Mutations in a minibinder against a Spirochaetales protein

The target is a large polyvalent protein-associated domain-containing protein from a Spirochaetales bacterium, or possibly one domain of it. Its site spans strands and an adjoining helical region, mixing hydrophobic and charged side chains.

Target sequence: MNIKHKAYIINNSAYLYLLDFEDNYDYTFYTDNYLVMDTGRIAKEQYSFDEALSEVLKKHYLKPENIVALSAEGTQELINHVDDYELVNIL

Starting binder, 85 residues: NRRKEAIEEIEKILRIFDRAHKEGKLGDKDVIDEMEELVDKAEDEDVKELGRKLLEKIKEKPTFTDKEETRIRIAIRIALEKKYA

All structures, and all verdicts on whether binding rises, falls or holds, come from computation rather than measurement. Each round alters the binder and is compared with the parent sequence, the best design so far, which is replaced only where stated.

Round 1 tests p.Asp18Glu in helix 1, where the aspartate forms a salt bridge with target Arg41. The variant ranks lower, and its position on the target cannot be modelled reliably. Since the charge is conserved, the extra side-chain length may be at fault, but there are no dependable contacts to check.

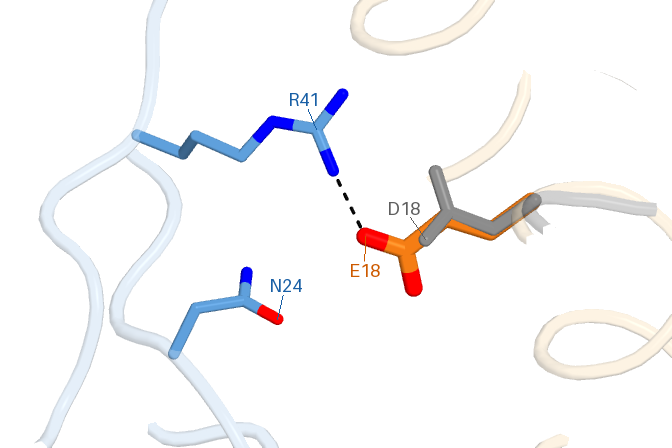
The site of p.Asp18Glu near target Asn24 and Arg41, with the old side chain gray, the new one orange and target residues blue. The close-ups each come from a single predicted structure, whose polar contacts are dashed; the description keeps to bonds found in a majority of the models.

Round 2 makes p.Lys53Val in helix 3, replacing a lysine that only grazes target Val88. The mutation is predicted to be tolerated. Valine finds no lasting partner, which suggests that the lysine's marginal contact is dispensable.

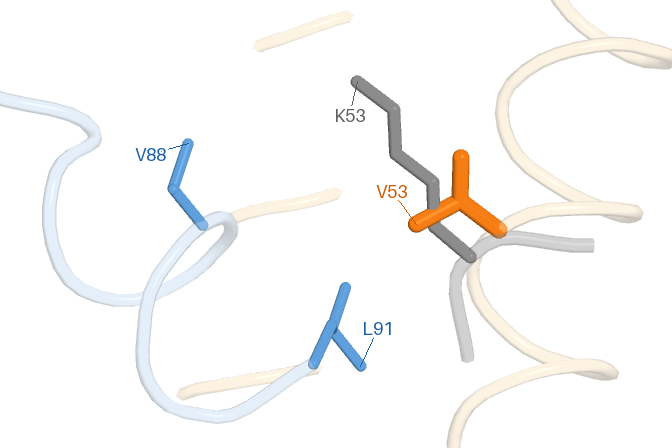
Binder p.Lys53Val with target Val88 and Leu91.

In round 3, p.Thr70Trp replaces a helix 4 threonine that hydrogen bonds to target Arg41. This is expected to hurt, and no trustworthy arrangement of the complex emerges. The indole ring may be too bulky for this spot.

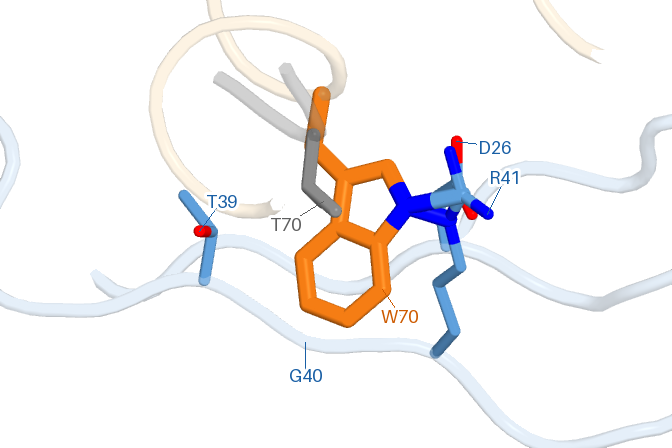
Binder p.Thr70Trp with target Asp26, Thr39, Gly40 and Arg41.

Round 4 combines p.Arg73Leu + p.Ile74Ala in helix 4. Binder Arg73 pairs with target Asp26 while lying near the similarly charged target Arg41, and binder Ile74 rests against that same aspartate. The ranking is essentially unchanged. The leucine meets target Phe21, and the alanine just brushes target Leu19 and Thr28. A new hydrophobic contact and relief of repulsion may offset the lost salt bridge and packing, although the two mutations cannot be judged separately.

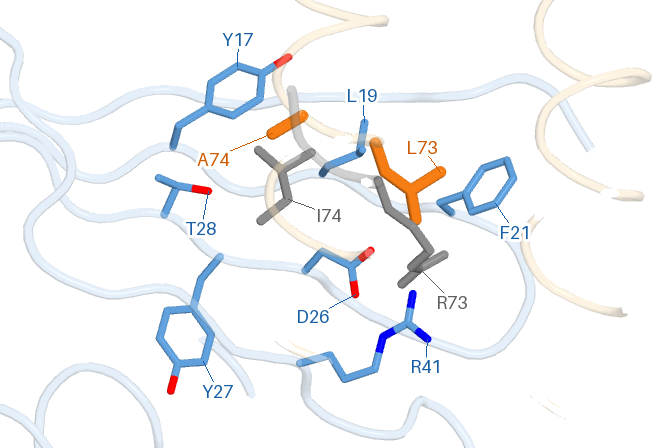
Binder p.Arg73Leu + p.Ile74Ala with target Tyr17, Leu19, Phe21, Asp26, Thr28 and Arg41.

Round 5 introduces p.Arg3Trp in helix 1, at a residue with no stable target contact. The variant ranks level with the parent sequence. Tryptophan reaches target Met1 and Lys4, but binder Arg82's predecessor at the far end of helix 4, Lys82, loses its salt bridge to target Asp84. Contacts shifting in both directions may cancel out.

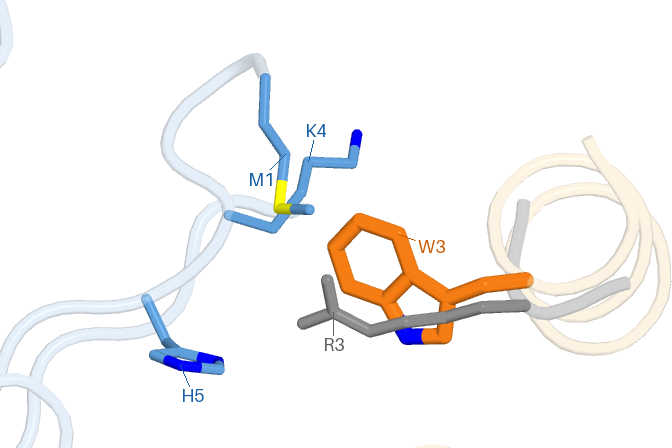
Binder p.Arg3Trp with target Met1, Lys4 and His5.

In round 6, p.Glu69Tyr replaces a helix 4 glutamate that is salt-bridged to target Arg41. It is expected neither to help nor to hurt. The tyrosine lies against the same arginine, so contact with an aromatic ring may stand in for the charge pair.

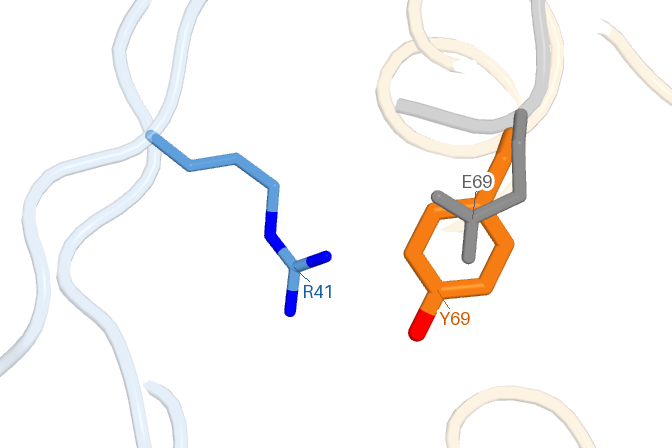
Binder p.Glu69Tyr with target Arg41.

Round 7 tries p.Thr70Leu at the threonine that hydrogen bonds to target Arg41. The substitution is predicted to be tolerated. Leucine settles against target Asp26, Thr39 and Gly40. The hydrogen bond thus appears expendable, consistent with size being the difficulty for tryptophan.

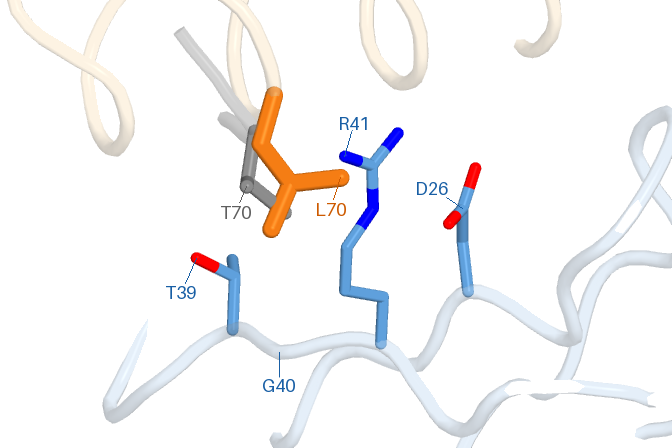
Binder p.Thr70Leu with target Asp26, Thr39, Gly40 and Arg41.

Round 8 makes p.Ile7Met in helix 1, where the isoleucine has no persistent contact with the target. The variant ranks higher and becomes the parent sequence. Methionine has no such contact either. Elsewhere, binder Arg71 gains a salt bridge to target Glu86, and binder Thr70 loses its hydrogen bond. That bridge also arises in rounds 2 and 5 without benefit, so the contacts do not explain the gain.

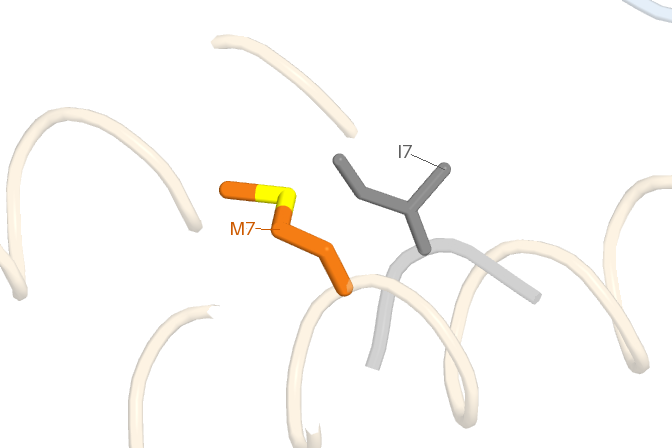
Binder p.Ile7Met, with no target residue near enough to be drawn.

Round 9 tests p.Thr70Asn, with the threonine now resting against target Asp26 and Gly40. The ranking stays about the same. Asparagine hydrogen bonds to target Thr39 and the backbone of target Gly40. These bonds may simply replace ones the polar groups would otherwise make with water.

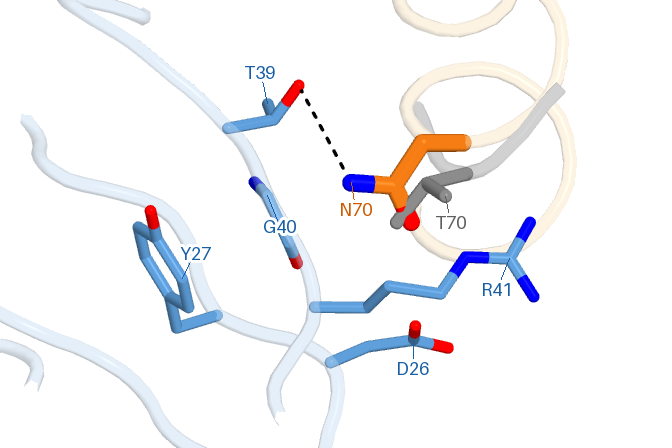
Binder p.Thr70Asn with target Asp26, Tyr27, Thr39, Gly40 and Arg41.

In round 10, p.Ile78Met alters a helix 4 residue that sits against target Tyr17 and Val82. The variant ranks far higher and is carried forward. Methionine keeps those partners and extends to target Tyr30 and Ile79. Its longer, unbranched and flexible side chain probably fills this hydrophobic pocket, between the strands and the helical region, more completely than isoleucine can.

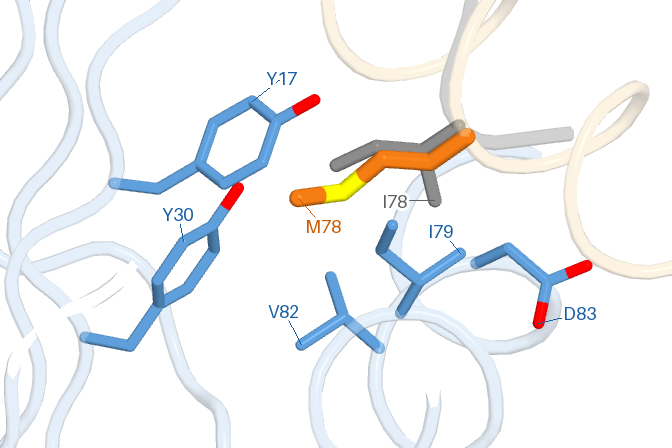
Binder p.Ile78Met with target Tyr17, Tyr30, Ile79, Val82 and Asp83.

Round 11 applies p.Thr70Asn to the new parent sequence, in which the threonine contacts target Asp26. Here it ranks worse. Asparagine forms the same hydrogen bonds as before, but binder Glu11 and Arg77 lose their hold on target Lys4, and binder Lys57 leaves target Leu91. The same local chemistry may therefore carry a cost once the rest of the interface has shifted.

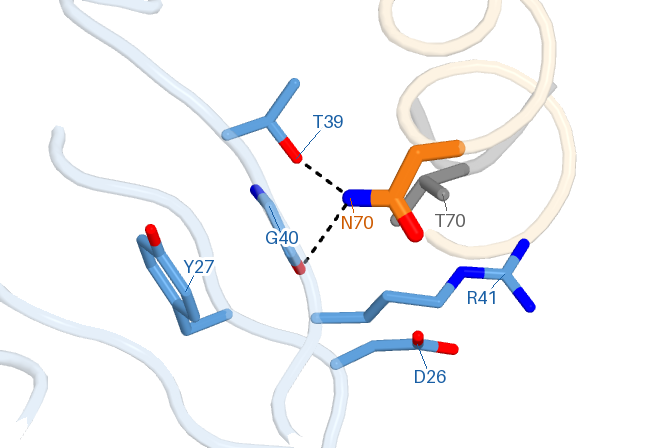
Binder p.Thr70Asn in the Met78 background, with target Asp26, Tyr27, Thr39, Gly40 and Arg41.

Round 12 introduces p.Leu14Tyr in helix 1, where leucine leans on target Phe21. The mutation is predicted to be damaging. Tyrosine still meets that ring, but binder Asp18 no longer does, and the salt bridge from binder Glu11 to target Lys4 disappears. The larger side chain may nudge helix 1 out of position.

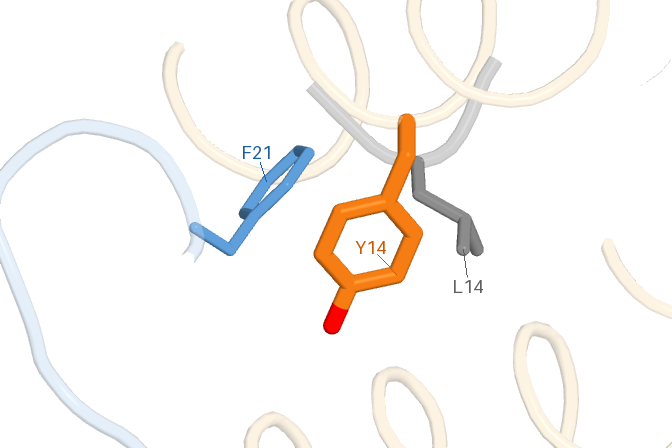
Binder p.Leu14Tyr with target Phe21.

Round 13 combines p.Lys53Arg + p.Ala79Arg, in helices 3 and 4. The lysine makes only glancing contact with target Leu87 and Leu91, and the alanine with target Asp83 and Leu87. Together the mutations are predicted to be advantageous, and both enter the parent sequence. Binder Arg53 lies against target Leu91, while binder Arg79 contacts target Leu87 and forms a salt bridge with target Asp83. Arginine's hydrocarbon stem and charged tip plausibly suit a surface where leucines adjoin acidic residues, but neither mutation can be credited alone.

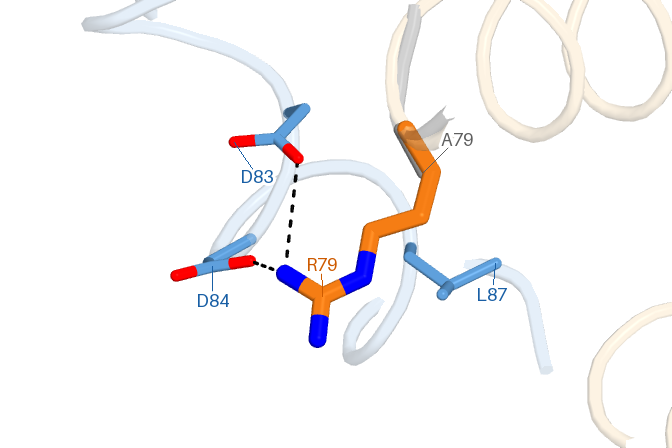
Binder p.Ala79Arg with target Asp83, Asp84 and Leu87.

In round 14, p.Met78Trp replaces the methionine lodged among target Tyr17, Tyr30, Ile79 and Val82. The variant ranks far lower. Tryptophan retains those partners, adds target Leu78 and hydrogen bonds to target Tyr17, yet binder Arg71, Ile74 and Lys82 lose contact with target Ile90, Asp26 and Asp83, respectively. The rigid ring probably overfills the pocket and disturbs the seating of helix 4.

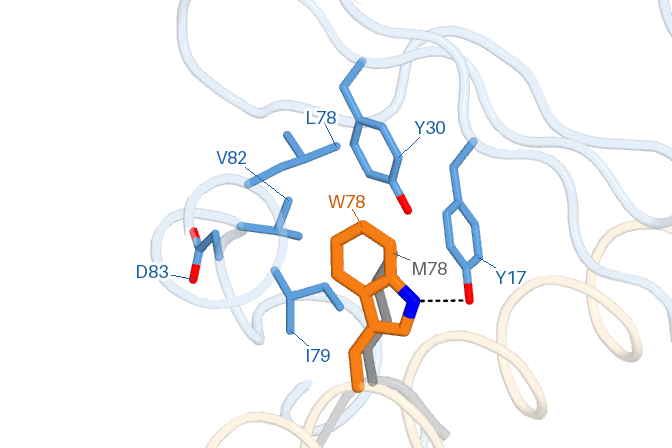
Binder p.Met78Trp with target Tyr17, Tyr30, Leu78, Ile79, Val82 and Asp83.

Round 15 makes p.Lys82Arg in helix 4, where lysine hydrogen bonds to the backbone of target Asn80 and forms salt bridges with target Asp83 and Asp84. The change is expected to help and is retained. Arginine keeps the salt bridges and still touches the asparagine, though without the backbone bond. Binder Leu54 also reaches target Leu91, and binder Ala75 reaches target Leu87. The broad guanidinium group may span the aspartates better, letting the neighboring surfaces close up.

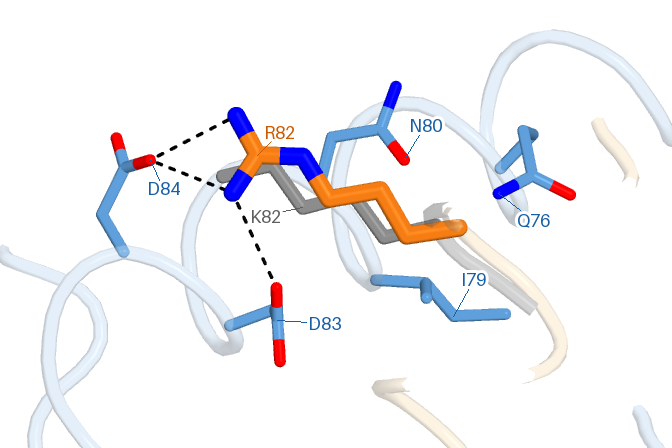
Binder p.Lys82Arg with target Gln76, Ile79, Asn80, Asp83 and Asp84.

Round 16 tests p.Ala85Leu at the binder's C-terminal residue, which touches target Gln76. It ranks much worse. Leucine touches the same glutamine, while binder Leu54 parts from target Leu91. A larger greasy group may fit this polar edge poorly, but the contacts hardly account for so large a drop.

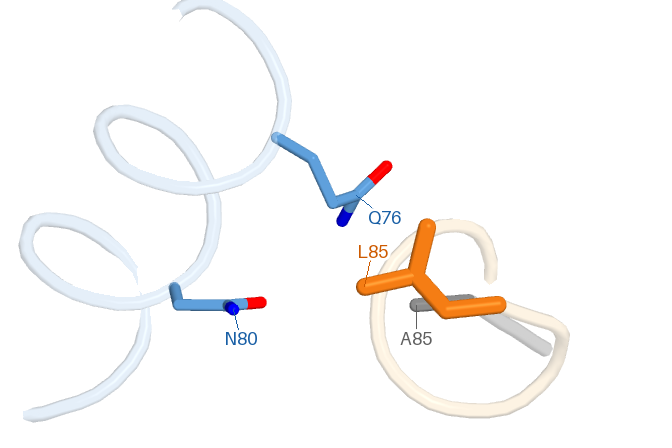
Binder p.Ala85Leu with target Gln76 and Asn80.

In round 17, p.Glu81Thr replaces a helix 4 glutamate that contacts target His5 and Ile79 and hydrogen bonds through its backbone to target Gln76. The mutation is predicted to be severely damaging. Threonine keeps only the isoleucine contact, and binder Glu11 and Arg77 disengage from target Lys4. The short, branched side chain probably cannot reach the histidine, and is also less favorable in a helix.

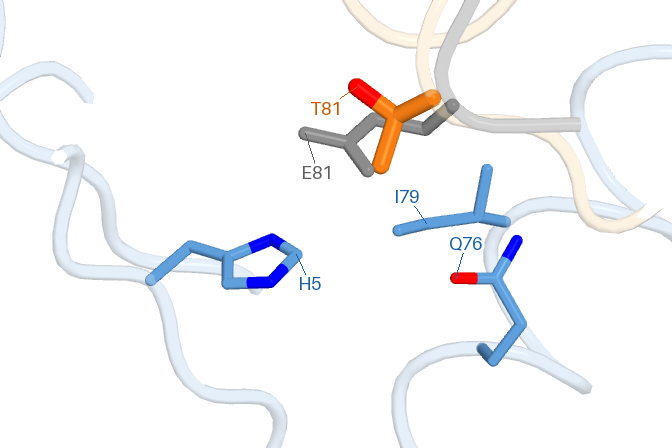
Binder p.Glu81Thr with target His5, Gln76 and Ile79.

Round 18 introduces p.Arg79Lys at the arginine that lies against target Leu87 and pairs with target Asp83. The variant ranks lower. Lysine preserves both interactions, but binder Leu54 and Ala75 lose their contacts with target Leu91 and Leu87. Charge alone thus seems insufficient, and arginine's shape may support the surrounding packing.

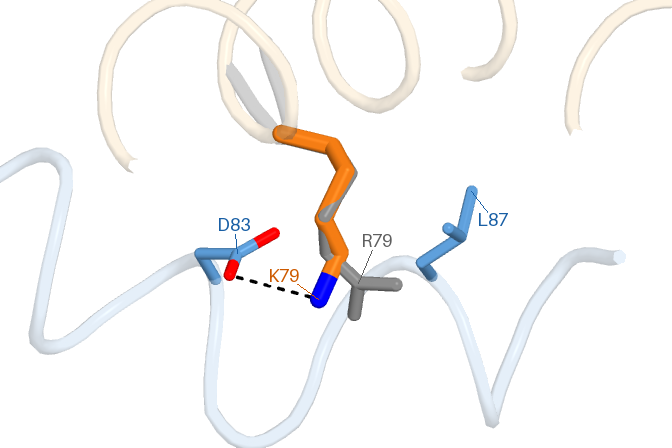
Binder p.Arg79Lys with target Asp83 and Leu87.

Round 19 makes p.Arg71Pro in helix 4, where arginine contacts target Val36 and Ile90 and forms a salt bridge with target Glu86. This is expected to hurt considerably. Proline touches only target Thr39. It gives up the arginine's reach and charge and, lacking a backbone amide hydrogen, may also distort the helix.

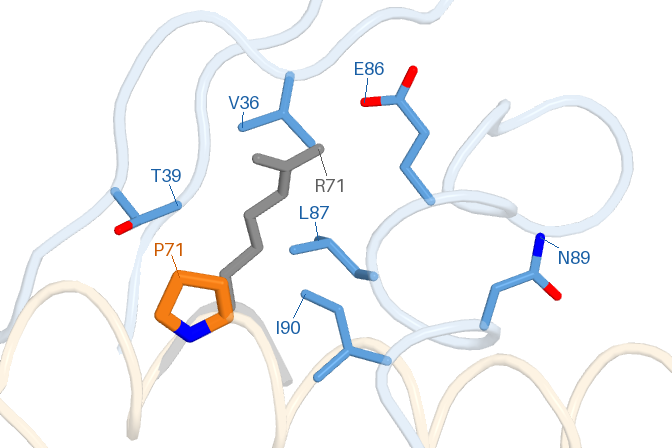
Binder p.Arg71Pro with target Val36, Thr39, Glu86, Leu87, Asn89 and Ile90.

The best design is the one from round 15, carrying p.Ile7Met + p.Lys53Arg + p.Ile78Met + p.Ala79Arg + p.Lys82Arg. It ranks far above the starting binder, and its interface is predicted with confidence.

Final binder: NRRKEAMEEIEKILRIFDRAHKEGKLGDKDVIDEMEELVDKAEDEDVKELGRRLLEKIKEKPTFTDKEETRIRIAIRMRLERKYA

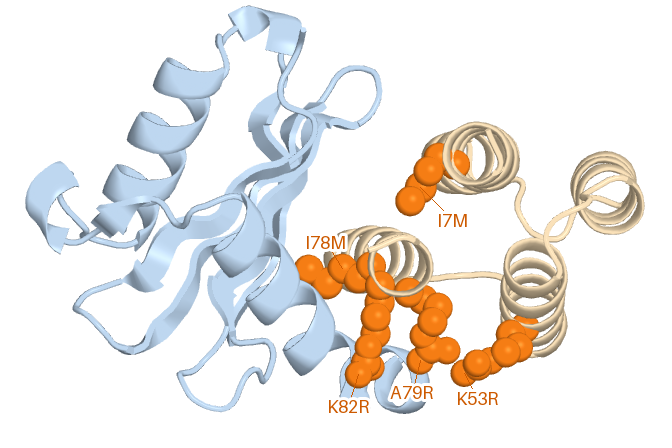
The whole final complex, with the target pale blue, the binder pale orange and side chains that differ from the start as orange spheres.

The predictions favor a binder whose helix 4 carries most of the interface. Binder position 78 needs a flexible hydrophobic side chain, with methionine the best tested, for the pocket of target Tyr17, Tyr30, Ile79 and Val82. Arginine is preferred to lysine at binder positions 79 and 82, facing the acidic patch of target Asp83 and Asp84. Binder Arg71 should keep its reach to target Glu86 and Ile90, and binder Glu81 its reach to target His5. On the flanks, the predictions favor binder Leu14 against target Phe21 and binder Asp18 opposite target Arg41, while helix 3 covers target Leu87 and Leu91. Binder Met7 is favored for reasons that remain unclear.

Binder positions 3 and 69 appear more permissive, and position 70 accepts some medium-sized residues, depending on the background. The predictions argue against large aromatics at binder positions 14, 70 and 78, glutamate at 18, proline at 71, threonine at 81 and leucine at 85. Additional contacts at one residue are not expected to help if they loosen the fit elsewhere.